Designing a nanobody against a probable 3-hydroxyacyl-CoA dehydrogenase

The target is a probable 3-hydroxyacyl-CoA dehydrogenase from Deinococcus radiodurans.

Target sequence: MKIKKAAVIGAGVMGAAIAAQLANAGIPVLLLDIVLPDKPDRNFLAKAGVERALKARPAAFMDNDRARLIEVGNLEDDLKKLKDVDWVLEAIIEKLDAKHDLWEKVEKVVKKTAIISSNSSGIPMHLQIEGRSEDFQRRFVGAHFFNPPRYLHLLEVIPTDKTDPQVVKDFSEFAEHTLGKGVVVANDVPGFVANRIGVYGIVRAMQHMEKYGLTPAEVDQLTGPALGRASSATFRTADLSGLDIISHVATDIGGVTPDDEDFTLTESFKNMVAGGILGDKSGSGFYKKTKDEKARPRFSTTCKPANTKTRARCACPPWTPRANLSPSATPCTPWKARKATSCAPP

Starting nanobody, numbered sequentially rather than by an antibody scheme: EVQLVESGGGLVQPGGSLRLSCAASGFTFSWYAMAWYRQAPGKGRELVAFITSGGSTYYADSVKGRFTISRDNAKNTLYLQMNSLRPEDTAVYYCAAPYKWDDETGYTDYWGQGTLVTVSS

Modelled complex:
Amino acid sequence: MKIKKAAVIGAGVMGAAIAAQLANAGIPVLLLDIVLPDKPDRNFLAKAGVERALKARPAAFMDNDRARLIEVGNLEDDLKKLKDVDWVLEAIIEKLDAKHDLWEKVEKVVKKTAIISSNSSGIPMHLQIEGRSEDFQRRFVGAHFFNPPRYLHLLEVIPTDKTDPQVVKDFSEFAEHTLGKGVVVANDVPGFVANRIGVYGIVRAMQHMEKYGLTPAEVDQLTGPALGRASSATFRTADLSGLDIISHVATDIGGVTPDDEDFTLTESFKNMVAGGILGDKSGSGFYKKTKDEKARPRFSTTCKPANTKTRARCACPPWTPRANLSPSATPCTPWKARKATSCAPP
Amino acid sequence: EVQLVESGGGLVQPGGSLRLSCAASGFTFSWYAMAWYRQAPGKGRELVAFITSGGSTYYADSVKGRFTISRDNAKNTLYLQMNSLRPEDTAVYYCAAPYKWDDETGYTDYWGQGTLVTVSS
Repeated sequence: MKIKKAAVIGAGVMGAAIAAQLANAGIPVLLLDIVLPDKPDRNFLAKAGVERALKARPAAFMDNDRARLIEVGNLEDDLKKLKDVDWVLEAIIEKLDAKHDLWEKVEKVVKKTAIISSNSSGIPMHLQIEGRSEDFQRRFVGAHFFNPPRYLHLLEVIPTDKTDPQVVKDFSEFAEHTLGKGVVVANDVPGFVANRIGVYGIVRAMQHMEKYGLTPAEVDQLTGPALGRASSATFRTADLSGLDIISHVATDIGGVTPDDEDFTLTESFKNMVAGGILGDKSGSGFYKKTKDEKARPRFSTTCKPANTKTRARCACPPWTPRANLSPSATPCTPWKARKATSCAPP
Repeated sequence: EVQLVESGGGLVQPGGSLRLSCAASGFTFSWYAMAWYRQAPGKGRELVAFITSGGSTYYADSVKGRFTISRDNAKNTLYLQMNSLRPEDTAVYYCAAPYKWDDETGYTDYWGQGTLVTVSS
């Protein structure tokens, strides 16, 4: 099956950004949203979504000319155009009643060969399709993008018990080959979808920490605000989320993907979880809290540095992000000395 | 302007019945899903039931079999028939539509002012 034209329903932050990424990939997109009673332009929300994507930082479009691939419309006037699309993605309000109402309308007009998806992170996919035909349910699969969709490689594909395995295969191939996504197949459970970007980043960081002999503090210094991420860096975020939850999600992902290298837990991490070292809720994780009001990340007593280089790396400065990394001043030099090409680019 | 106005609340004994109404205006009522929510004292709002534009219904487990949601698109009116009422059904009942846009928070709900239902001896 080939996706030649898509529809995105919902022109909020995620819907508009996903439409932009589809346009970057050369896919014509119908972007629909509701009609606002107080606006004379019936396409106000979809137009506003495109304008927001054109002004986004970091840039949502690889070239602003790509916005020409996005046709704006509204759900009252333009829903019938769904008969012409190969993929429908929903990114509307996270309320079950709105999603049920949408799917009831979509089912009546959508092409019988189209794949149907929700970007929902909080509402189980199986609850959304209750009451839809068996044919609709077979073609329905969750497709959860991470914000911002252009820059975050991961895409979660969430089948229900009713999803045709061939639809999962065909959609995953489209996402990998056309959208350039790293696809993982995820369980249809609430809340775990929303945490998947954190789990991917944490698991990859653990693998790289082990491989290159870095400490959690060194990794967090390199992956936090210096790279434009939130103030809570990778391992600090892991401790806040709970290491047992991360272990569960990573194990579930690794169990359903043919390439589980990206989600393979390190032995040191497995030992931490088995030993009850679960993050902030257990009193320690990758870091141990102090009574200092401005607590700084510390090396966990159970997570040893894999690199035996020097104690100077274990005495890295506290959680102070580098706003500007100079090649001559970067703390990355230790792993550059081990491999000419091993220092990860930003 | 969108308006949702609830009526039909009151005091009723356990096992009794009430019928709530919600008069809607300012939008194309027949095109949108509509819902009833309730809020008991000291608790958050919870979904009671919804009805799609096409008439399909959903009920919270706590009210299934006792409450019936319906709509009259010709009169722009949403209804909730509440039978076999229990003291735990005591709450302010709100009519809602999940299709409002707010510039600061994005998608949100249109809400009515609510109508009080009290179930007690």

All structures and binding effects here are computed predictions, not measurements.

Is the variant with Tyr99Trp and Glu104Ser a stronger or weaker binder than the starting design?

Prediction: Weaker. In the binder's CDR3 loop, Tyr99 rests against target Ile34, while binder Glu104 has no lasting partner. The variant cannot be placed reliably on the target, so its contacts are unknown. The larger tryptophan may fit poorly beside Ile34, but the two swaps cannot be judged separately. The starting design remains the template, the best design so far, on which each new variant is built.

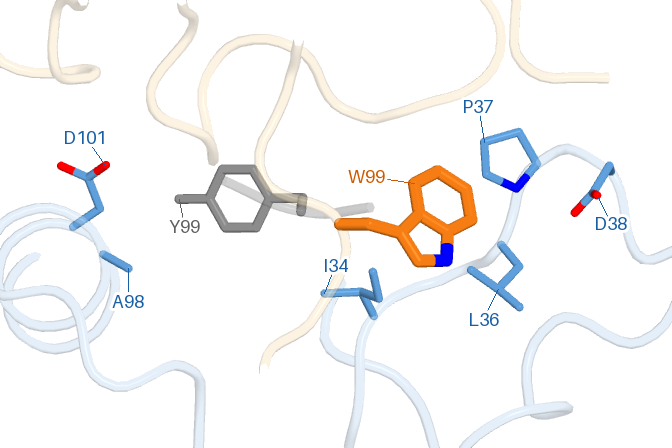
Tyr99Trp near target Ile34, Leu36, Pro37 and Ala98, with the old side chain gray, the new one orange and target residues blue. In every panel, a dashed line is a polar contact in that particular model; some don't hold up in repeat predictions, and the text doesn't count them.

Would Trp31Phe, Tyr58Asn and Lys100Arg together hurt the binder's grip on the target?

Prediction: Yes, they would weaken binding. Trp31, in CDR1, lies against target Leu75, Glu76 and Lys105, with a backbone hydrogen bond to Lys105. Tyr58, in CDR2, only grazes target Leu96, and binder Lys100 makes no consistent contact. No dependable binding arrangement emerges to show which swap is responsible, and none is kept.

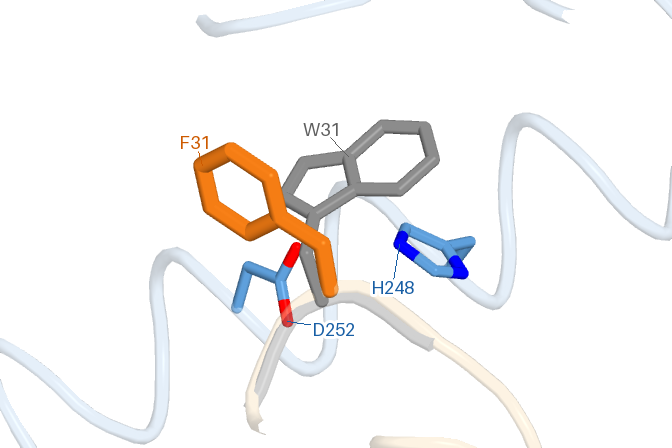
Trp31Phe, with the old binder overlaid on the new pose and target His248 and Asp252 shown.

Should I expect Trp31Tyr with Tyr58Asn to leave binding intact, or change it?

Prediction: Change it, for the worse. Tyrosine keeps binder position 31 aromatic, but offers a smaller ring and a polar hydroxyl where tryptophan meets target Leu75. Asparagine removes the ring near target Leu96. The variant's placement is too uncertain to tell whether either matters, so the template stays as it is.

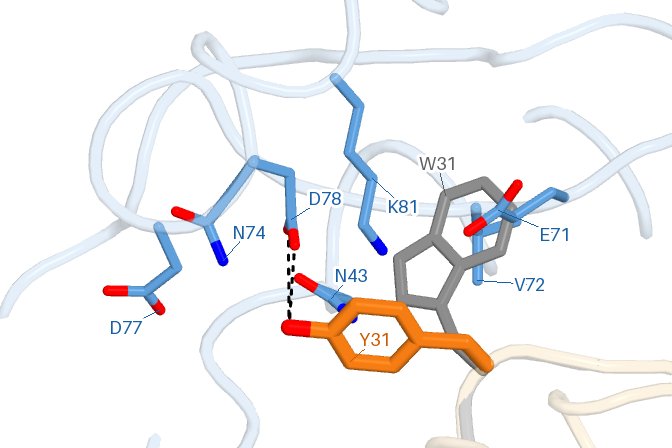
Trp31Tyr, with the old binder overlaid on the new pose and target residues including Asn74, Asp77 and Asp78.

True or false: with Trp31Phe, Tyr58Asn and Asp102Ser, the binder no longer binds as well as the template.

Prediction: False; it is expected to bind better. Binder Phe31 keeps the tryptophan's contacts, and Asn58 gives up the faint touch on target Leu96. In CDR3, where Asp102 has no regular partner, Ser102 brushes target Ala11, Gly12, Asp33 and Ile93. The binder shifts, so its Thr28 hydrogen-bonds to target Glu76, its Tyr32 leans on that same residue, and its Tyr107 meets target Leu45. In exchange, binder Tyr37 loses its hydrogen bond to target Lys95, and binder Phe50 and Thr52 leave target His100.

Removing a negative charge near target Asp33 may help, although no variant tests that swap alone. All three swaps pass into the new template.

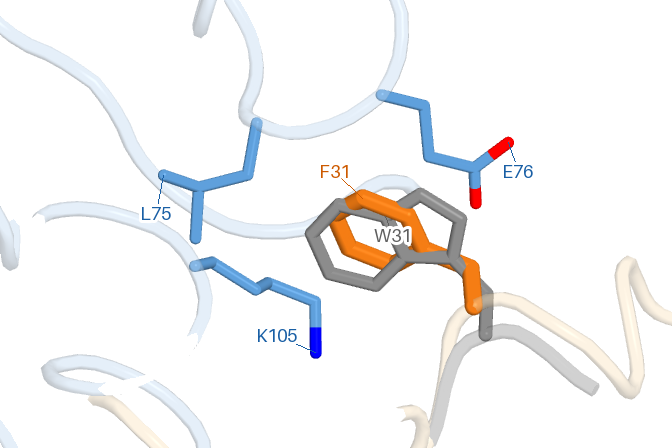
Trp31Phe beside target Leu75, Glu76 and Lys105.

Up, down, or flat: binding after Trp101Lys?

Prediction: Down. In this template, Trp101 of CDR3 nestles among target Ile34, Leu75, Ile92 and Leu102, and its backbone hydrogen-bonds to that of target Ile93. Lysine merely skims target Leu36. The binder moves, regaining some contacts but losing the hydrogen bonds from its Thr28 to target Glu76 and from its Ser53 to target Lys105. A flexible, charged side chain is probably a poor substitute for a broad ring in this hydrophobic patch. The swap is dropped.

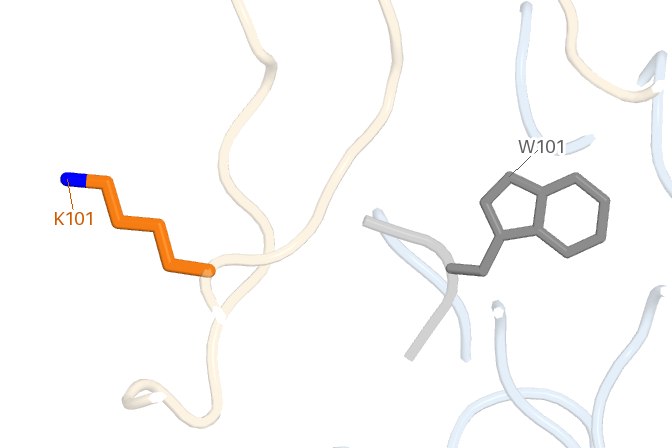
Trp101Lys, with the old binder overlaid on the new pose and no target residue near enough to draw.

Should the combination of Ala97Thr, Tyr99Phe and Ser102Asp be avoided?

Prediction: Yes, modelled binding drops. All three lie in CDR3, where position 97 has no steady hold on the target before or after. Binder Tyr99 lies against target Ile34 and Pro37, whereas Phe99 meets target Ala98. Binder Asp102 keeps only a light touch on target Gly12. The relocated ring or the restored charge could be the cost, and the template is unchanged.

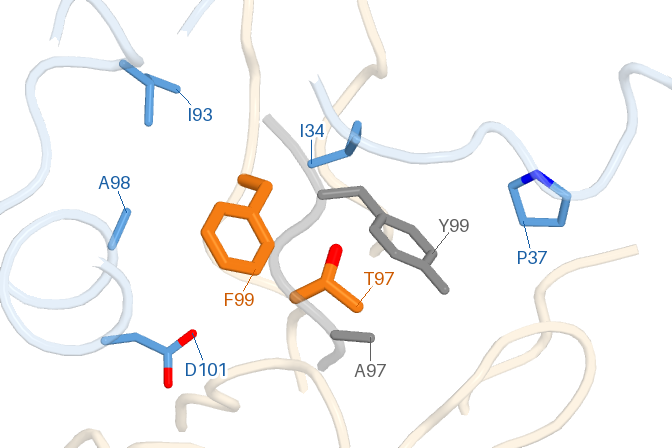
Tyr99Phe and Ala97Thr, with target Ile34, Pro37, Ile93, Ala98 and Asp101.

Is the variant with just Tyr99Phe and Ser102Asp a stronger or weaker binder than the template?

Prediction: Much weaker. The pair removes a hydroxyl from the ring beside target Ile34 and Pro37, and returns an acid to a position near target Asp33. This time no trustworthy complex results. The only difference from the previous variant is the absence of binder Thr97, which seems to soften the loss there for reasons the contacts do not reveal. Neither swap is kept.

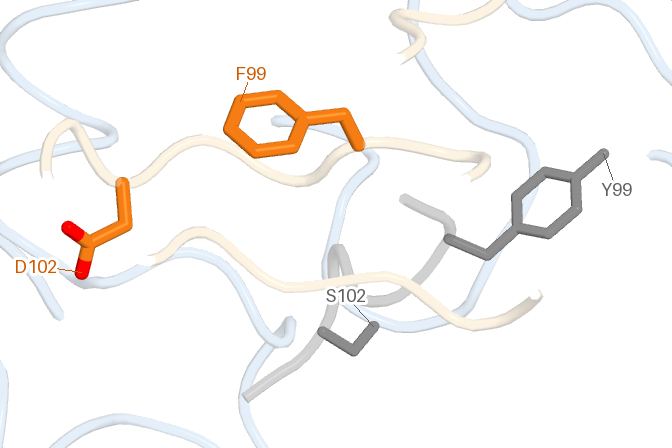
Tyr99Phe and Ser102Asp, with the old binder overlaid on the new pose and no target residue within drawing range.

Would Trp101His hurt the binder's grip on the target?

Prediction: Yes, it would weaken binding greatly. Histidine is smaller and more polar than tryptophan, and plausibly cannot cover the patch formed by target Ile34, Leu75, Ile92 and Leu102. In this template, nothing appears to make up for that. The variant finds no convincing position on the target and is set aside.

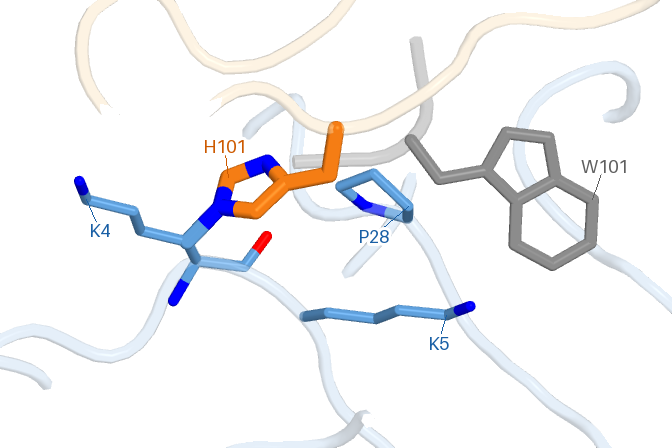
Trp101His, with the old binder overlaid on the new pose and target Lys4, Lys5 and Pro28 shown.

Should I expect Ala35Ser with Trp101His to leave binding intact, or change it?

Prediction: Change it, slightly for the better. Binder His101 gives up the hydrophobic patch and only brushes target Leu36 and Leu45. In CDR1, however, Ser35 hydrogen-bonds to target Asp97, where alanine has no stable contact. Binder Phe50 and Thr52 return to target His100, and binder Asp109 settles against target Lys95, though binder Tyr32 no longer leans on target Glu76.

Since Trp101His alone fares so poorly, the recovery can be assigned to Ala35Ser. Its small hydroxyl may anchor the binder to the acidic side chain well enough to spare the tryptophan. Both swaps enter the template.

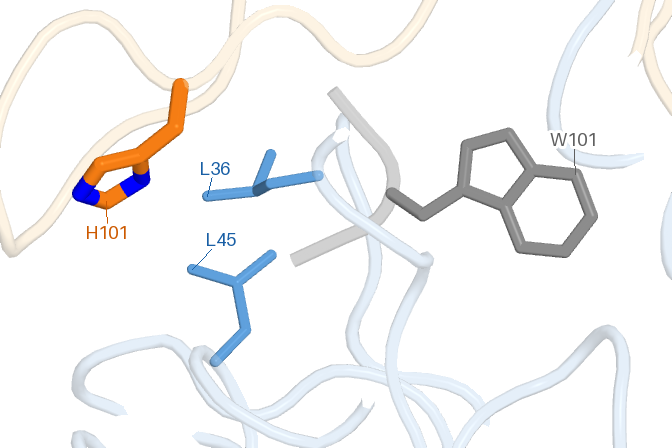
Trp101His, with the old binder overlaid on the new pose and target Leu36 and Leu45 shown.

True or false: with Ser35Ala and Ala97Thr, the binder no longer binds as well as the template.

Prediction: True, it is expected to bind less well. Binder Ala35 cannot form the hydrogen bond to target Asp97, and binder Thr97 again finds no partner. The binder shifts and gains contacts with target Arg52, Glu76 and Leu79, but its Ala33 leaves target Asp101, and its Phe50 and Thr52 leave target His100. This fits an anchoring role for Ser35, though the second swap may contribute. The template stands.

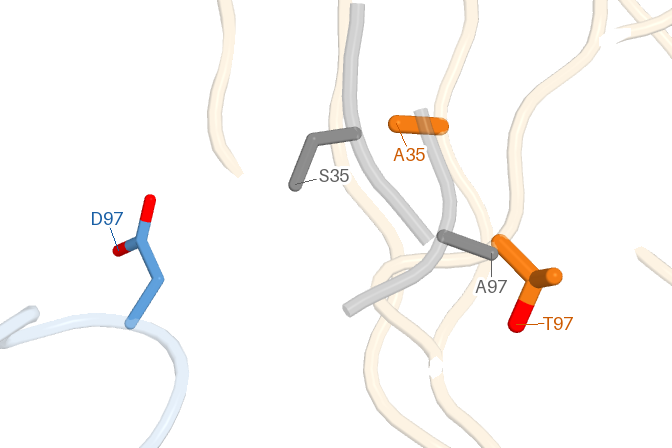
Ser35Ala and Ala97Thr on the binder, with target Asp97.

Up, down, or flat: binding after Gly55Asn and Tyr99Phe?

Prediction: Down. Position 55, in CDR2, has no regular target contact with either residue. Binder Phe99 keeps the tyrosine's contact with target Ile34 and adds Pro37. As the binder repositions, its Lys100 reaches target Gly10 and Asp33, but its Ser53 loses the hydrogen bond to target Lys105, and its Asp109 stops pressing against target Lys95. Those losses may outweigh the gains, but neither swap can be blamed alone. Both are discarded.

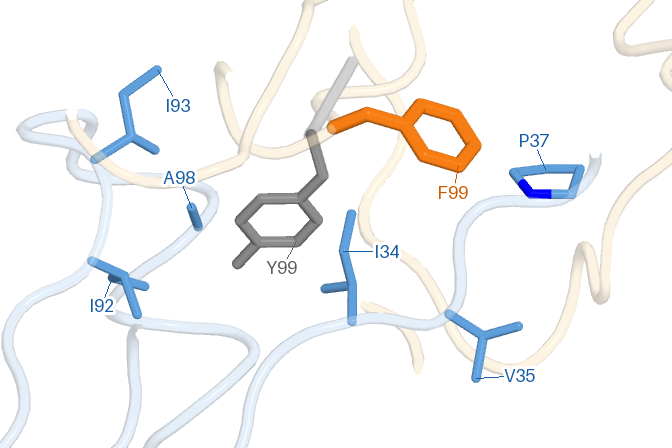
Tyr99Phe among target Ile34, Val35, Pro37, Ile92, Ile93 and Ala98.

Should the combination of Ser35Ala, His101Trp and Thr105Ser be avoided?

Prediction: Yes, though modelled binding drops only slightly. Binder Trp101 returns to target Ile34, Leu75, Ile92 and Leu102, while binder Ala35 trades the hydrogen bond to target Asp97 for a glancing contact. In CDR3, Ser105 loses the threonine's faint touch on target Val13. The restored hydrophobic packing may nearly offset the missing hydrogen bond. The template keeps Ser35, His101 and Thr105.

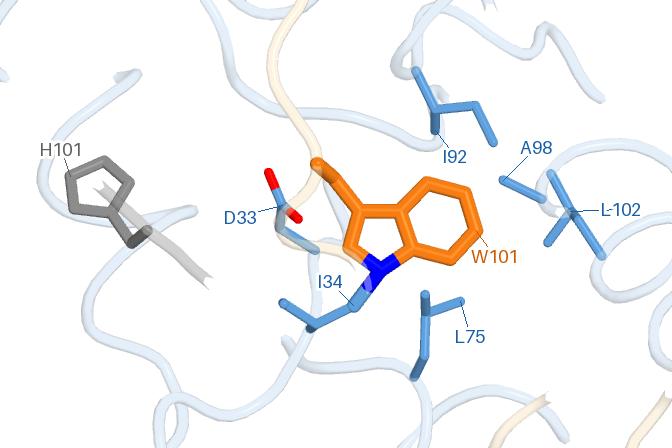
His101Trp, with the old binder overlaid on the new pose and target residues including Ile34, Leu75, Ile92 and Leu102.

Is the Asp103Glu variant a stronger or weaker binder than the template?

Prediction: Slightly stronger. This CDR3 swap keeps the negative charge and lengthens the side chain by one carbon. Neither residue engages the target consistently, so the contacts do not explain the gain. Glu103 joins the template.

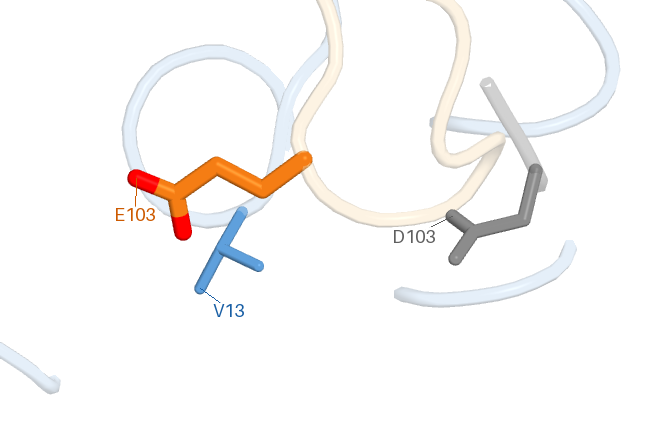
Asp103Glu, with the old binder overlaid on the new pose and target Val13 shown.

Would Tyr99Asn with Asp109Gln hurt the binder's grip on the target?

Prediction: Yes, it would weaken binding. In this template, binder Tyr99 lies across target Lys95, Asp97 and Ala98, whereas the smaller Asn99 meets target Ile34. Gln109, also in CDR3, still touches target Lys95 but lacks the charge for the aspartate's salt bridge. The hydrogen bond from framework Tyr37 to that lysine disappears too. Binder Glu103 gains a salt bridge to target Arg52, and backbone hydrogen bonds form with target Val13 and Ile93, but these apparently cannot repay the losses around Lys95. Neither swap is kept.

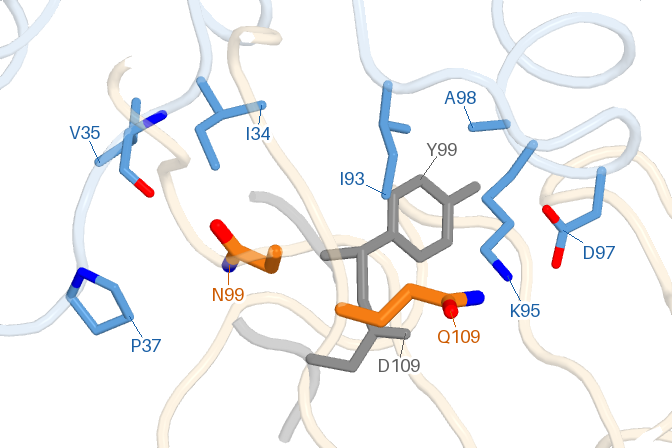
Tyr99Asn and Asp109Gln, with target residues including Ile34, Lys95, Asp97 and Ala98.

The best design overall carries Trp31Phe, Ala35Ser, Tyr58Asn, Trp101His, Asp102Ser and Asp103Glu. It is predicted to bind far better than the starting nanobody, although its modelled interface is still weak.

Final sequence: EVQLVESGGGLVQPGGSLRLSCAASGFTFSFYAMSWYRQAPGKGRELVAFITSGGSTNYADSVKGRFTISRDNAKNTLYLQMNSLRPEDTAVYYCAAPYKHSEETGYTDYWGQGTLVTVSS

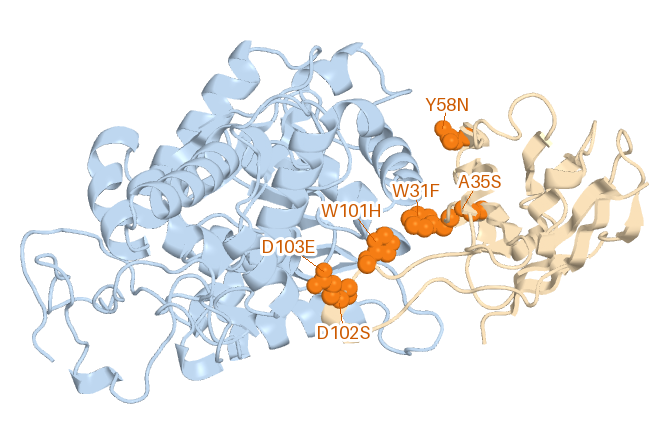
The whole final complex, with the target pale blue, the binder pale orange and the side chains that differ from the start as orange spheres.

The predictions favor a binder that meets the target helix from Asp97 to Lys105 with small hydroxyl side chains: binder Ser35 for target Asp97, Ser53 for target Asp101 and Lys105, and Thr52 and Ser56 for target Glu104. They favor aromatic rings around these, with binder Phe50 against target His100, Phe31 and Tyr32 around target Glu76, and tyrosine at binder position 99. Target Lys95 is best served by an acid at binder position 109 and the hydroxyl of binder Tyr37.

At binder position 101, they favor either tryptophan for the hydrophobic patch or histidine supported by Ser35, and they argue against lysine or histidine without that support. More tentatively, because these swaps appear only alongside others, they argue against replacing binder Tyr99, restoring the acid at position 102 or removing the charge at position 109.